# Nanobody swaps against hydroxymethylglutaryl-CoA reductase

The target is hydroxymethylglutaryl-CoA reductase from Chloroflexota, possibly a single domain of it.

Target sequence: MITVPPFLLKRLYVKGSLRNNEQGFQFQLKNTLGSGYGNELLPLTLDGKELPKENSYFISDGEEIPFTAVSKERPFTLGMNKTLTVLFKGMTLSEGPHKIGMSFIAEGLGKLSFEVTDLVSSD

Starting nanobody, numbered sequentially: EVQLLESGGGLVQPGGSLRLSCAASGFTVINYLMSWVRQAPGKGPEWVSGIAAGSGDTYYADSVKGRFTISRDNSKNTLYLQMNSLRAEDTAVYYCAKIALFYDDEGGNYRGQGTLVTVSS

All structures and binding changes here are computed predictions, and none has been checked by measurement.

## 1. G54Y + Y103G + D104Y

Problem: Binder G54 in CDR2 has no stable contact. In CDR3, Y103 grazes target G36 and Y37, and binder D104 grazes target Y37. What do these swaps do?

Solution: Predicted affinity rises sharply, and this variant becomes the parent sequence. Y54 rests on target M80, while Y104 lies against target Y37 and forms a backbone hydrogen bond with it. Glycine at 103 may give the loop the flexibility to seat Y104, though no swap is tested alone.

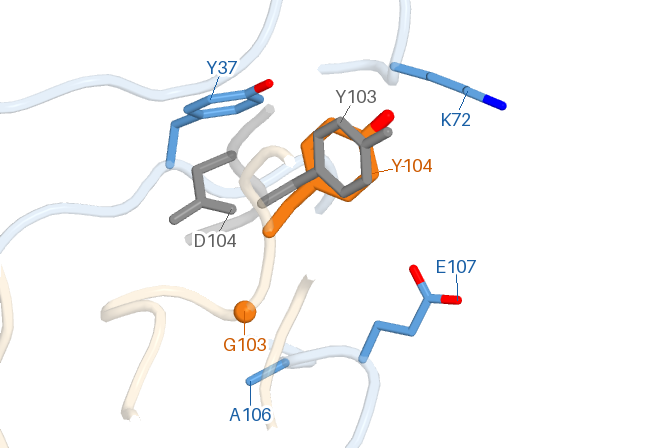
Y103G and D104Y near target Y37, A106 and E107, with the old binder laid onto the new pose (old side chains gray, new orange, target blue). Throughout, dashed lines are the polar contacts of just the one model drawn; the discussion ignores those that don't recur across predictions.

## 2. A97Y + A100G + G103D

Problem: Binder A97 sits against target I2. Binder A100 skims target S35, G36 and L109, and binder G103 skims target Y37, A106 and E107. How does this variant fare?

Solution: It is predicted to bind far worse. No reliable pose emerges, so contacts cannot explain why. Tyrosine may be too large for the space beside target I2.

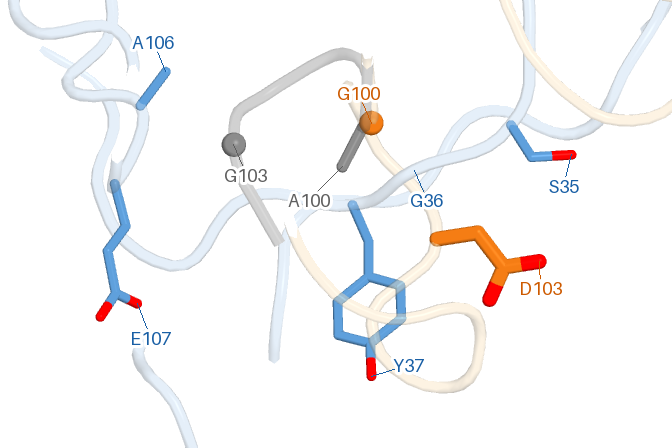
G103D and A100G laid onto the parent's pose, near target S35, G36 and Y37.

## 3. A100L + F102W

Problem: Binder A100 makes only light contact, while F102 nestles among target L12, Y37, F76, L78 and F104. What happens when both grow?

Solution: The modelled interaction gets much weaker. L100 meets target G36, and W102 keeps the old partners while adding backbone hydrogen bonds with target Y37 and G38. However, binder L101 loses its backbone bonds with target S35 and Y37, suggesting that the extra bulk displaces the loop.

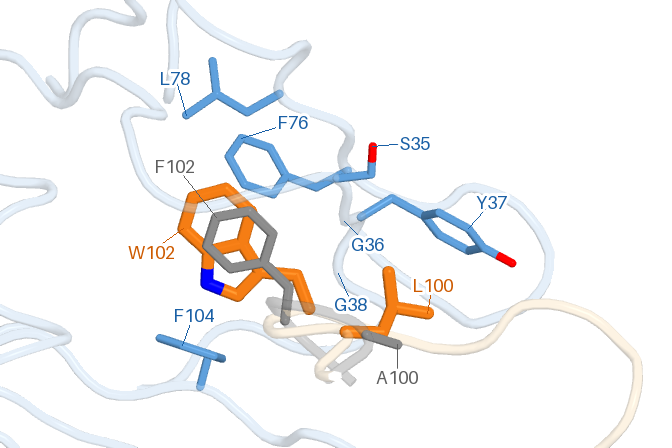
F102W and A100L with target G36, Y37, G38, F76, L78 and F104.

## 4. N31K + Y54Q + A100F

Problem: The backbone of binder N31 hydrogen-bonds to target S35. Binder Y54 lies on target M80, and binder A100 skims target S35, G36 and L109. Do the swaps help or harm?

Solution: They are predicted to be very harmful. K31 keeps the backbone bonds, and Q54 still touches target M80 while bonding to target N81. F100 presses on target S35, G36 and Y37, and binder L101 loses target G34. Crowding at 100 is a plausible cause.

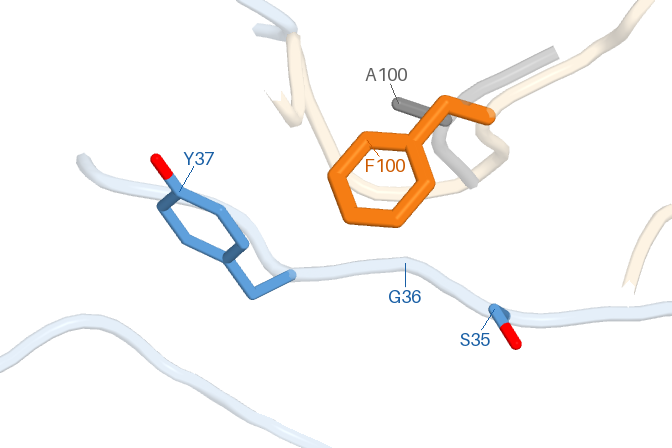
A100F beside target S35, G36 and Y37.

## 5. A53H + A97V

Problem: Binder A53 shares a backbone hydrogen bond with target L33 and touches target M80, while binder A97 touches target I2. What follows from enlarging both alanines?

Solution: Predicted affinity falls steeply. The old contacts survive, and H53 adds packing against target L33 and G34, so the contacts do not explain the loss.

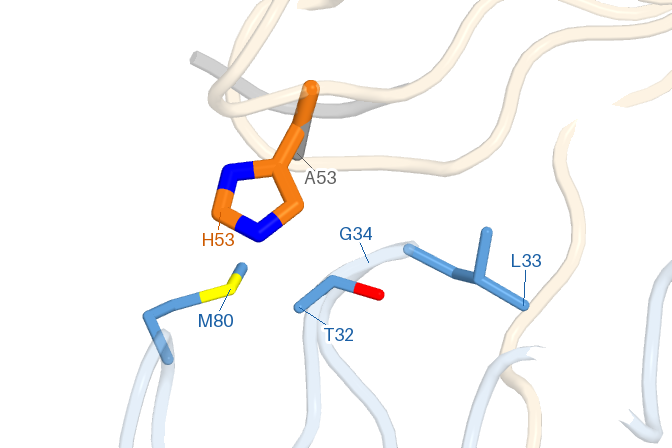
A53H with target T32, L33, G34 and M80.

## 6. Y54G + G103D + E106D

Problem: Binder Y54 covers target M80, binder G103 brushes target Y37, A106 and E107, and binder E106 has no lasting partner. Which way does the prediction move?

Solution: The swaps are predicted to diminish binding greatly. G54 gives up target M80, and D106 stays unengaged. D103 touches target S35 and takes over the backbone bond with target Y37 from binder Y104. Undoing two contacts gained in variant 1 probably contributes.

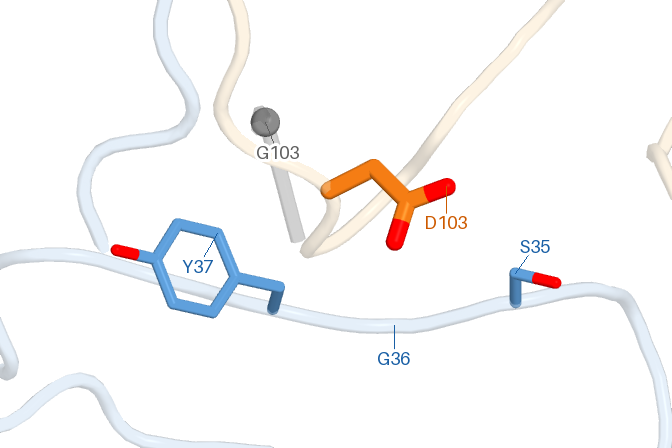
G103D near target S35, G36 and Y37, with the old binder laid onto the new pose.

## 7. A100G + E106K

Problem: Binder A100 lightly touches target S35, G36 and L109, and binder E106 makes no steady contact. What comes of removing a methyl group and reversing a charge?

Solution: The pair is predicted to boost binding and joins the parent sequence. G100 grazes target S35 and G36, and K106 grazes target Y37. Binder L33, V37 and Y59 gain contacts with target V4, I2 and L33 respectively, while binder A97 leaves target I2.

Glycine may let the loop settle, or lysine may suit the local charge better. A100G also appears in variant 2, so it does not guarantee a gain.

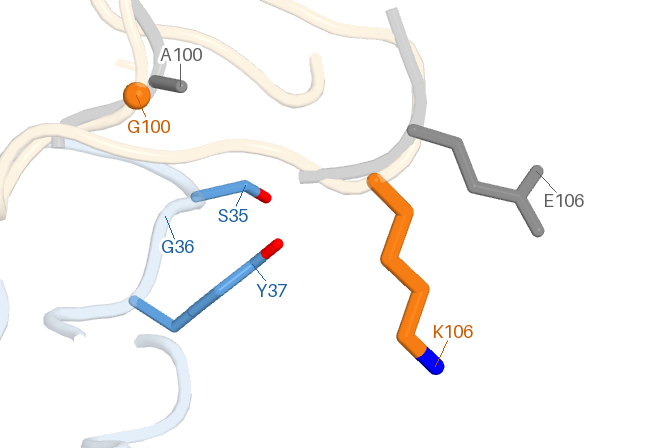
A100G and E106K with target S35, G36 and Y37.

## 8. N31K + Y32Q

Problem: In CDR1, binder N31 bonds to target S35 through its backbone, and binder Y32 leans on the same serine. What is the effect of replacing both?

Solution: The modelled interaction gets stronger, making this the new parent sequence. K31 has no stable contact, but binder Q32 and D105 both hydrogen-bond to target S35. Polar partners may suit this hydroxyl better than a ring does, offsetting losses such as the bond from binder Y59 to target R11.

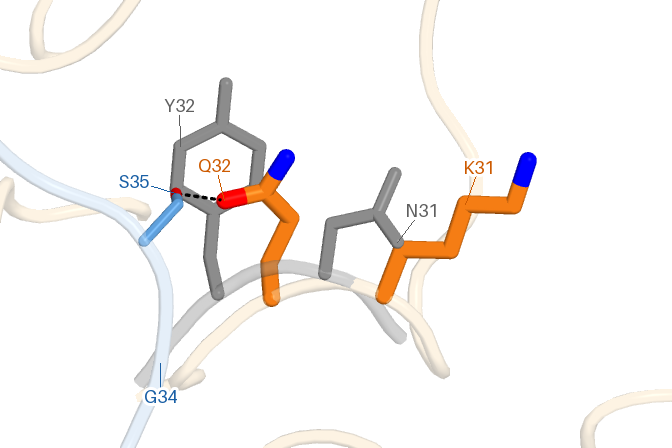
Y32Q and N31K beside target G34 and S35.

## 9. I99F + G100T + G103Y

Problem: Binder I99 lies along target M1, I2 and T3. Binder G100 skims target V4, S35 and G36, and binder G103 skims target Y37, A106, L109 and L112. How do larger residues fare?

Solution: This variant is predicted to bind much worse. F99 shifts to target I2, T3 and V4, and T100 makes only faint contact. Binder Y103 and L101 form backbone bonds with target Y37 while binder Y104 loses its own, and binder Q32 releases target S35. The glycines may permit a loop shape that larger residues disturb.

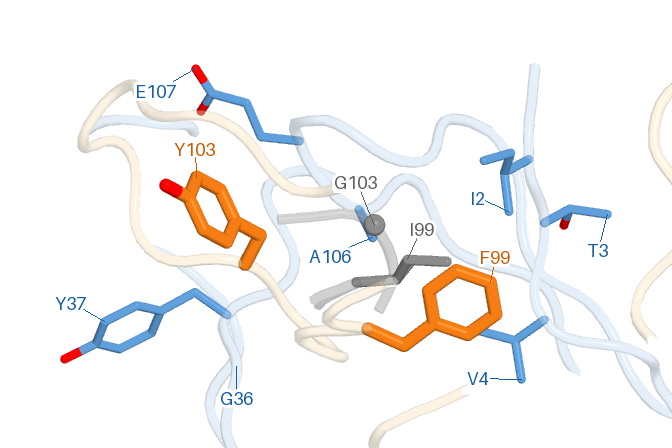
I99F and G103Y with target I2, T3, V4 and Y37.

## 10. V29I + G108S

Problem: Neither V29 nor G108 of the binder steadily touches the target. Do small swaps here matter?

Solution: Predicted affinity falls a long way. Neither new residue engages the target, yet the pose shifts, and binder Q32, P45 and I99 lose contacts with target S35, I2 and T3 respectively. The effect is probably indirect, through loop shape.

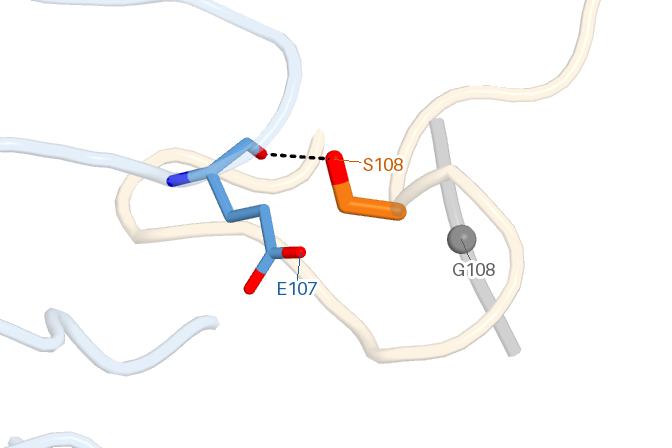
G108S with target E107.

## 11. A52L + Y59E

Problem: Binder A52 touches target L33, and binder Y59 spans target L8, R11 and L33. What do leucine and glutamate do here?

Solution: Together they are predicted to be highly harmful, and no dependable pose is found. Glutamate could in principle pair with target R11, but it likely covers the two leucines poorly. Leucine at 52 may also lack room.

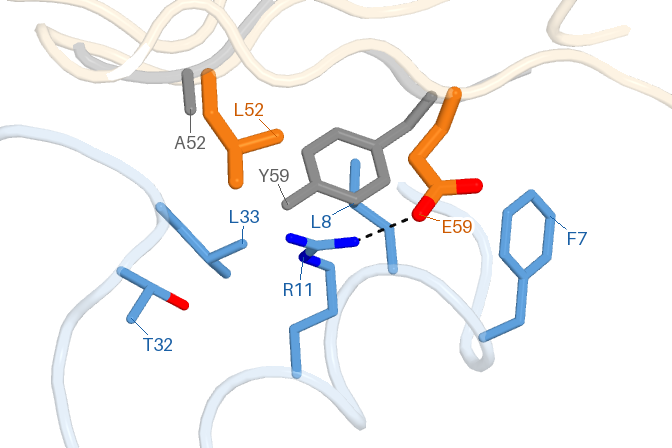
Y59E and A52L with target L8, R11 and L33.

## 12. G100F + L101I

Problem: Binder G100 skims target V4, S35 and G36. Binder L101 fits against target L9, L12 and L33 and shares a backbone bond with target S35. How does the interface respond?

Solution: The modelled interaction gets far weaker. The pose moves, with F100 against target S35 and G36, and I101 against target L9, L33 and F104. Binder positions 101 and 32 both lose their bonds to target S35. Bulk at 100 or branching near the backbone at 101 could be responsible.

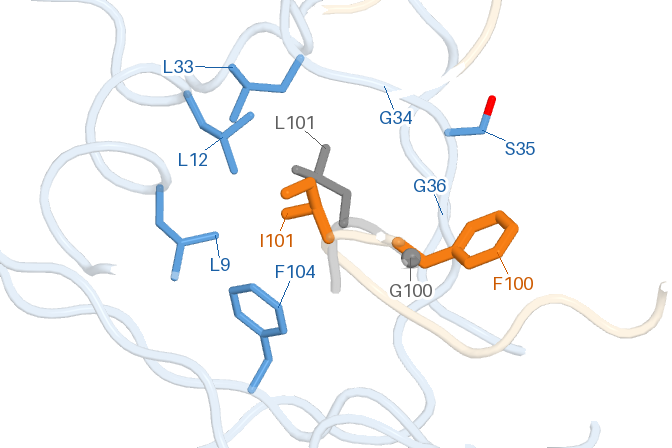
L101I and G100F among target L9, L12, L33, S35 and G36.

## 13. A53T + Y104K

Problem: Binder A53 bonds to the backbone of target L33 and touches target M80. Binder Y104 contacts target Y37, N39 and A106 and bonds to the backbones of target Y37 and E107. What happens when both change?

Solution: The swaps are predicted to diminish binding severely, leaving no trustworthy pose. Lysine probably cannot replace the broad contact of the ring, although threonine may also fit poorly.

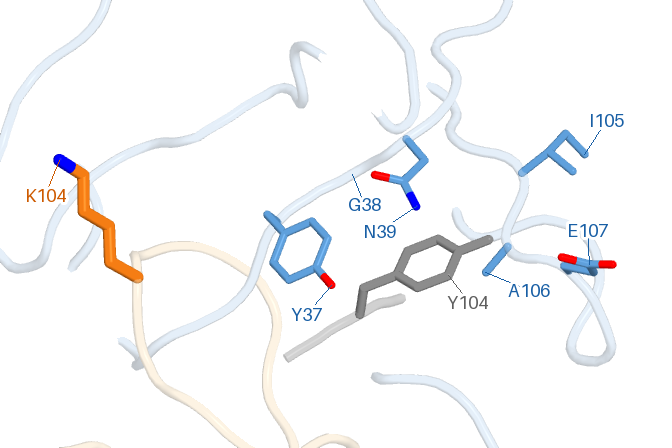
Y104K laid onto the parent's pose, near target Y37, N39, A106 and E107.

## 14. Q32Y + G100F

Problem: Binder Q32 hydrogen-bonds to target S35, and binder G100 brushes target V4, S35 and G36. How do two aromatic rings fare?

Solution: Predicted affinity falls sharply. Y32 rests on target S35 without the hydrogen bond, and F100 meets target G36. Binder K31 gains backbone bonds to target S35, but binder P45 and I99 lose target I2. The result again fits crowding at 100, perhaps compounded by losing glutamine.

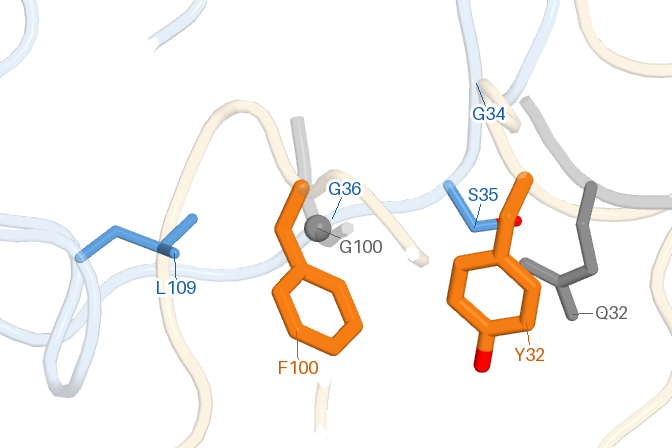
G100F and Q32Y with target G34, S35, G36 and L109.

## 15. S55T + Y104W + Y110F

Problem: Binder S55 and Y110 graze target T32 and M1 respectively, while binder Y104 engages target Y37, N39, A106 and E107. What do these conservative swaps do?

Solution: The variant is predicted to bind far worse. T55 has no stable contact, and F110 grazes target I2. W104 keeps target Y37 and N39, leaves target A106, and bonds to the side chain of target E107 instead of its backbone. Several contacts with target I2 and T3 disappear, so the larger ring may tilt the binder.

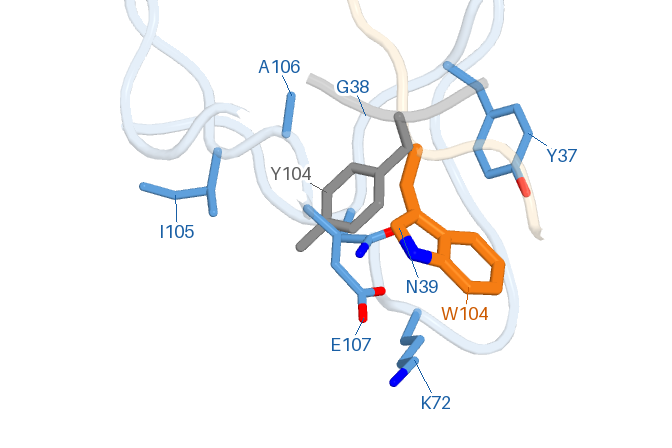
Y104W with target Y37, N39, A106 and E107.

## 16. I99Y + L101A

Problem: Binder I99 touches target M1, I2 and T3, and the side chain of binder L101 touches target L9, L12 and L33. What if one grows and the other shrinks?

Solution: The combination is predicted to be very harmful, with no reliable pose to inspect. Alanine likely leaves a hydrophobic gap, and tyrosine may fit poorly against the target's N-terminus.

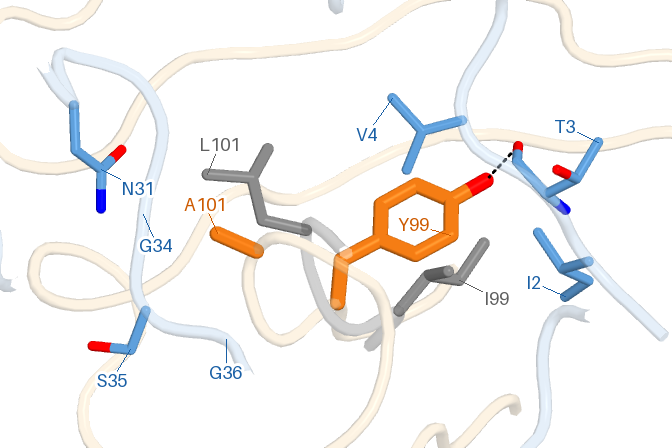
L101A and I99Y near target I2, T3, V4 and S35.

## 17. Y54K + I99D + L101I

Problem: Binder Y54 rests on target M80, binder I99 on target M1, I2 and T3, and binder L101 on target L9, L12 and L33. What do two charges and a leucine isomer bring?

Solution: The modelled interaction gets much weaker, and the binder cannot be placed with confidence. Burying charges against largely nonpolar surfaces is a likely cost.

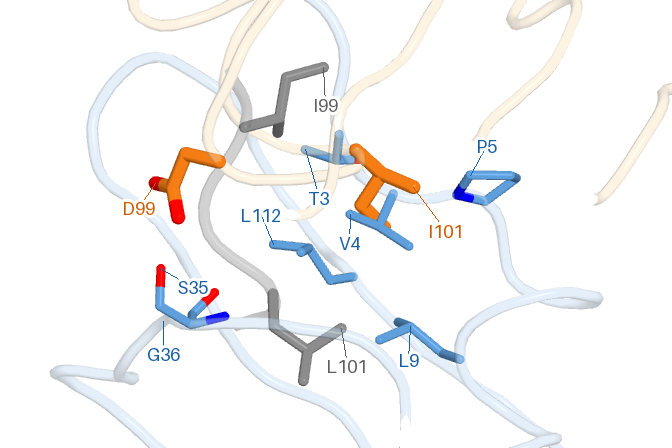
L101I and I99D laid onto the parent's pose, near target T3, V4, L9 and S35.

## The best design and what the target wants

Variant 8 is best overall and is predicted to bind far better than the start. It carries N31K + Y32Q + G54Y + A100G + Y103G + D104Y + E106K.

Final sequence: EVQLLESGGGLVQPGGSLRLSCAASGFTVIKQLMSWVRQAPGKGPEWVSGIAAYSGDTYYADSVKGRFTISRDNSKNTLYLQMNSLRAEDTAVYYCAKIGLFGYDKGGNYRGQGTLVTVSS

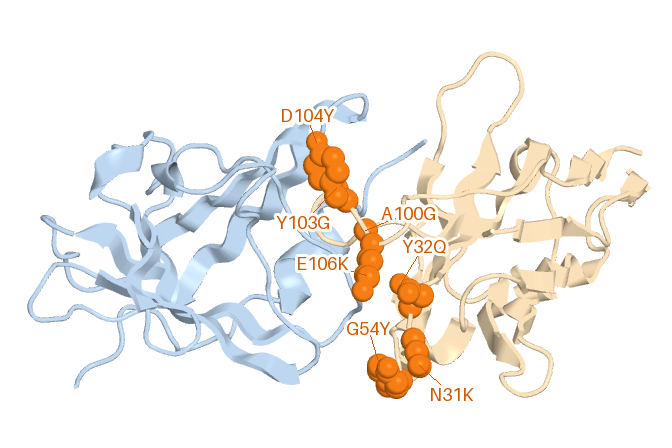
The final complex, with the target pale blue, the binder pale orange and side chains that differ from the start as orange spheres.

Every variant combines swaps, so preferences at single positions are inferences. The predictions favor a hydrophobic core in CDR3: isoleucine at 99 along the target's N-terminus, leucine at 101 against target L9, L12 and L33, and phenylalanine at 102 among target Y37, F76, L78 and F104. Tyrosine at 104 adds packing and hydrogen bonds. Glycines at 100 and 103 appear to let the loop's backbone pair with target S35 and Y37.

Around this core, the predictions favor polar binder Q32 and D105 at target S35, small residues at 52, 53 and 97, and tyrosines at 54 and 59 over target M80 and L8 respectively. The binder's framework residues V37, P45, W47 and R111, never varied, cover the target's N-terminal segment.

The predictions disfavor bulk at 100 and 103, tryptophan at 102 or 104, and charges in place of the packing residues at 54, 59, 99 and 104. They also argue against adding contacts at the expense of existing backbone hydrogen bonds, and against assuming that swaps outside the interface are harmless.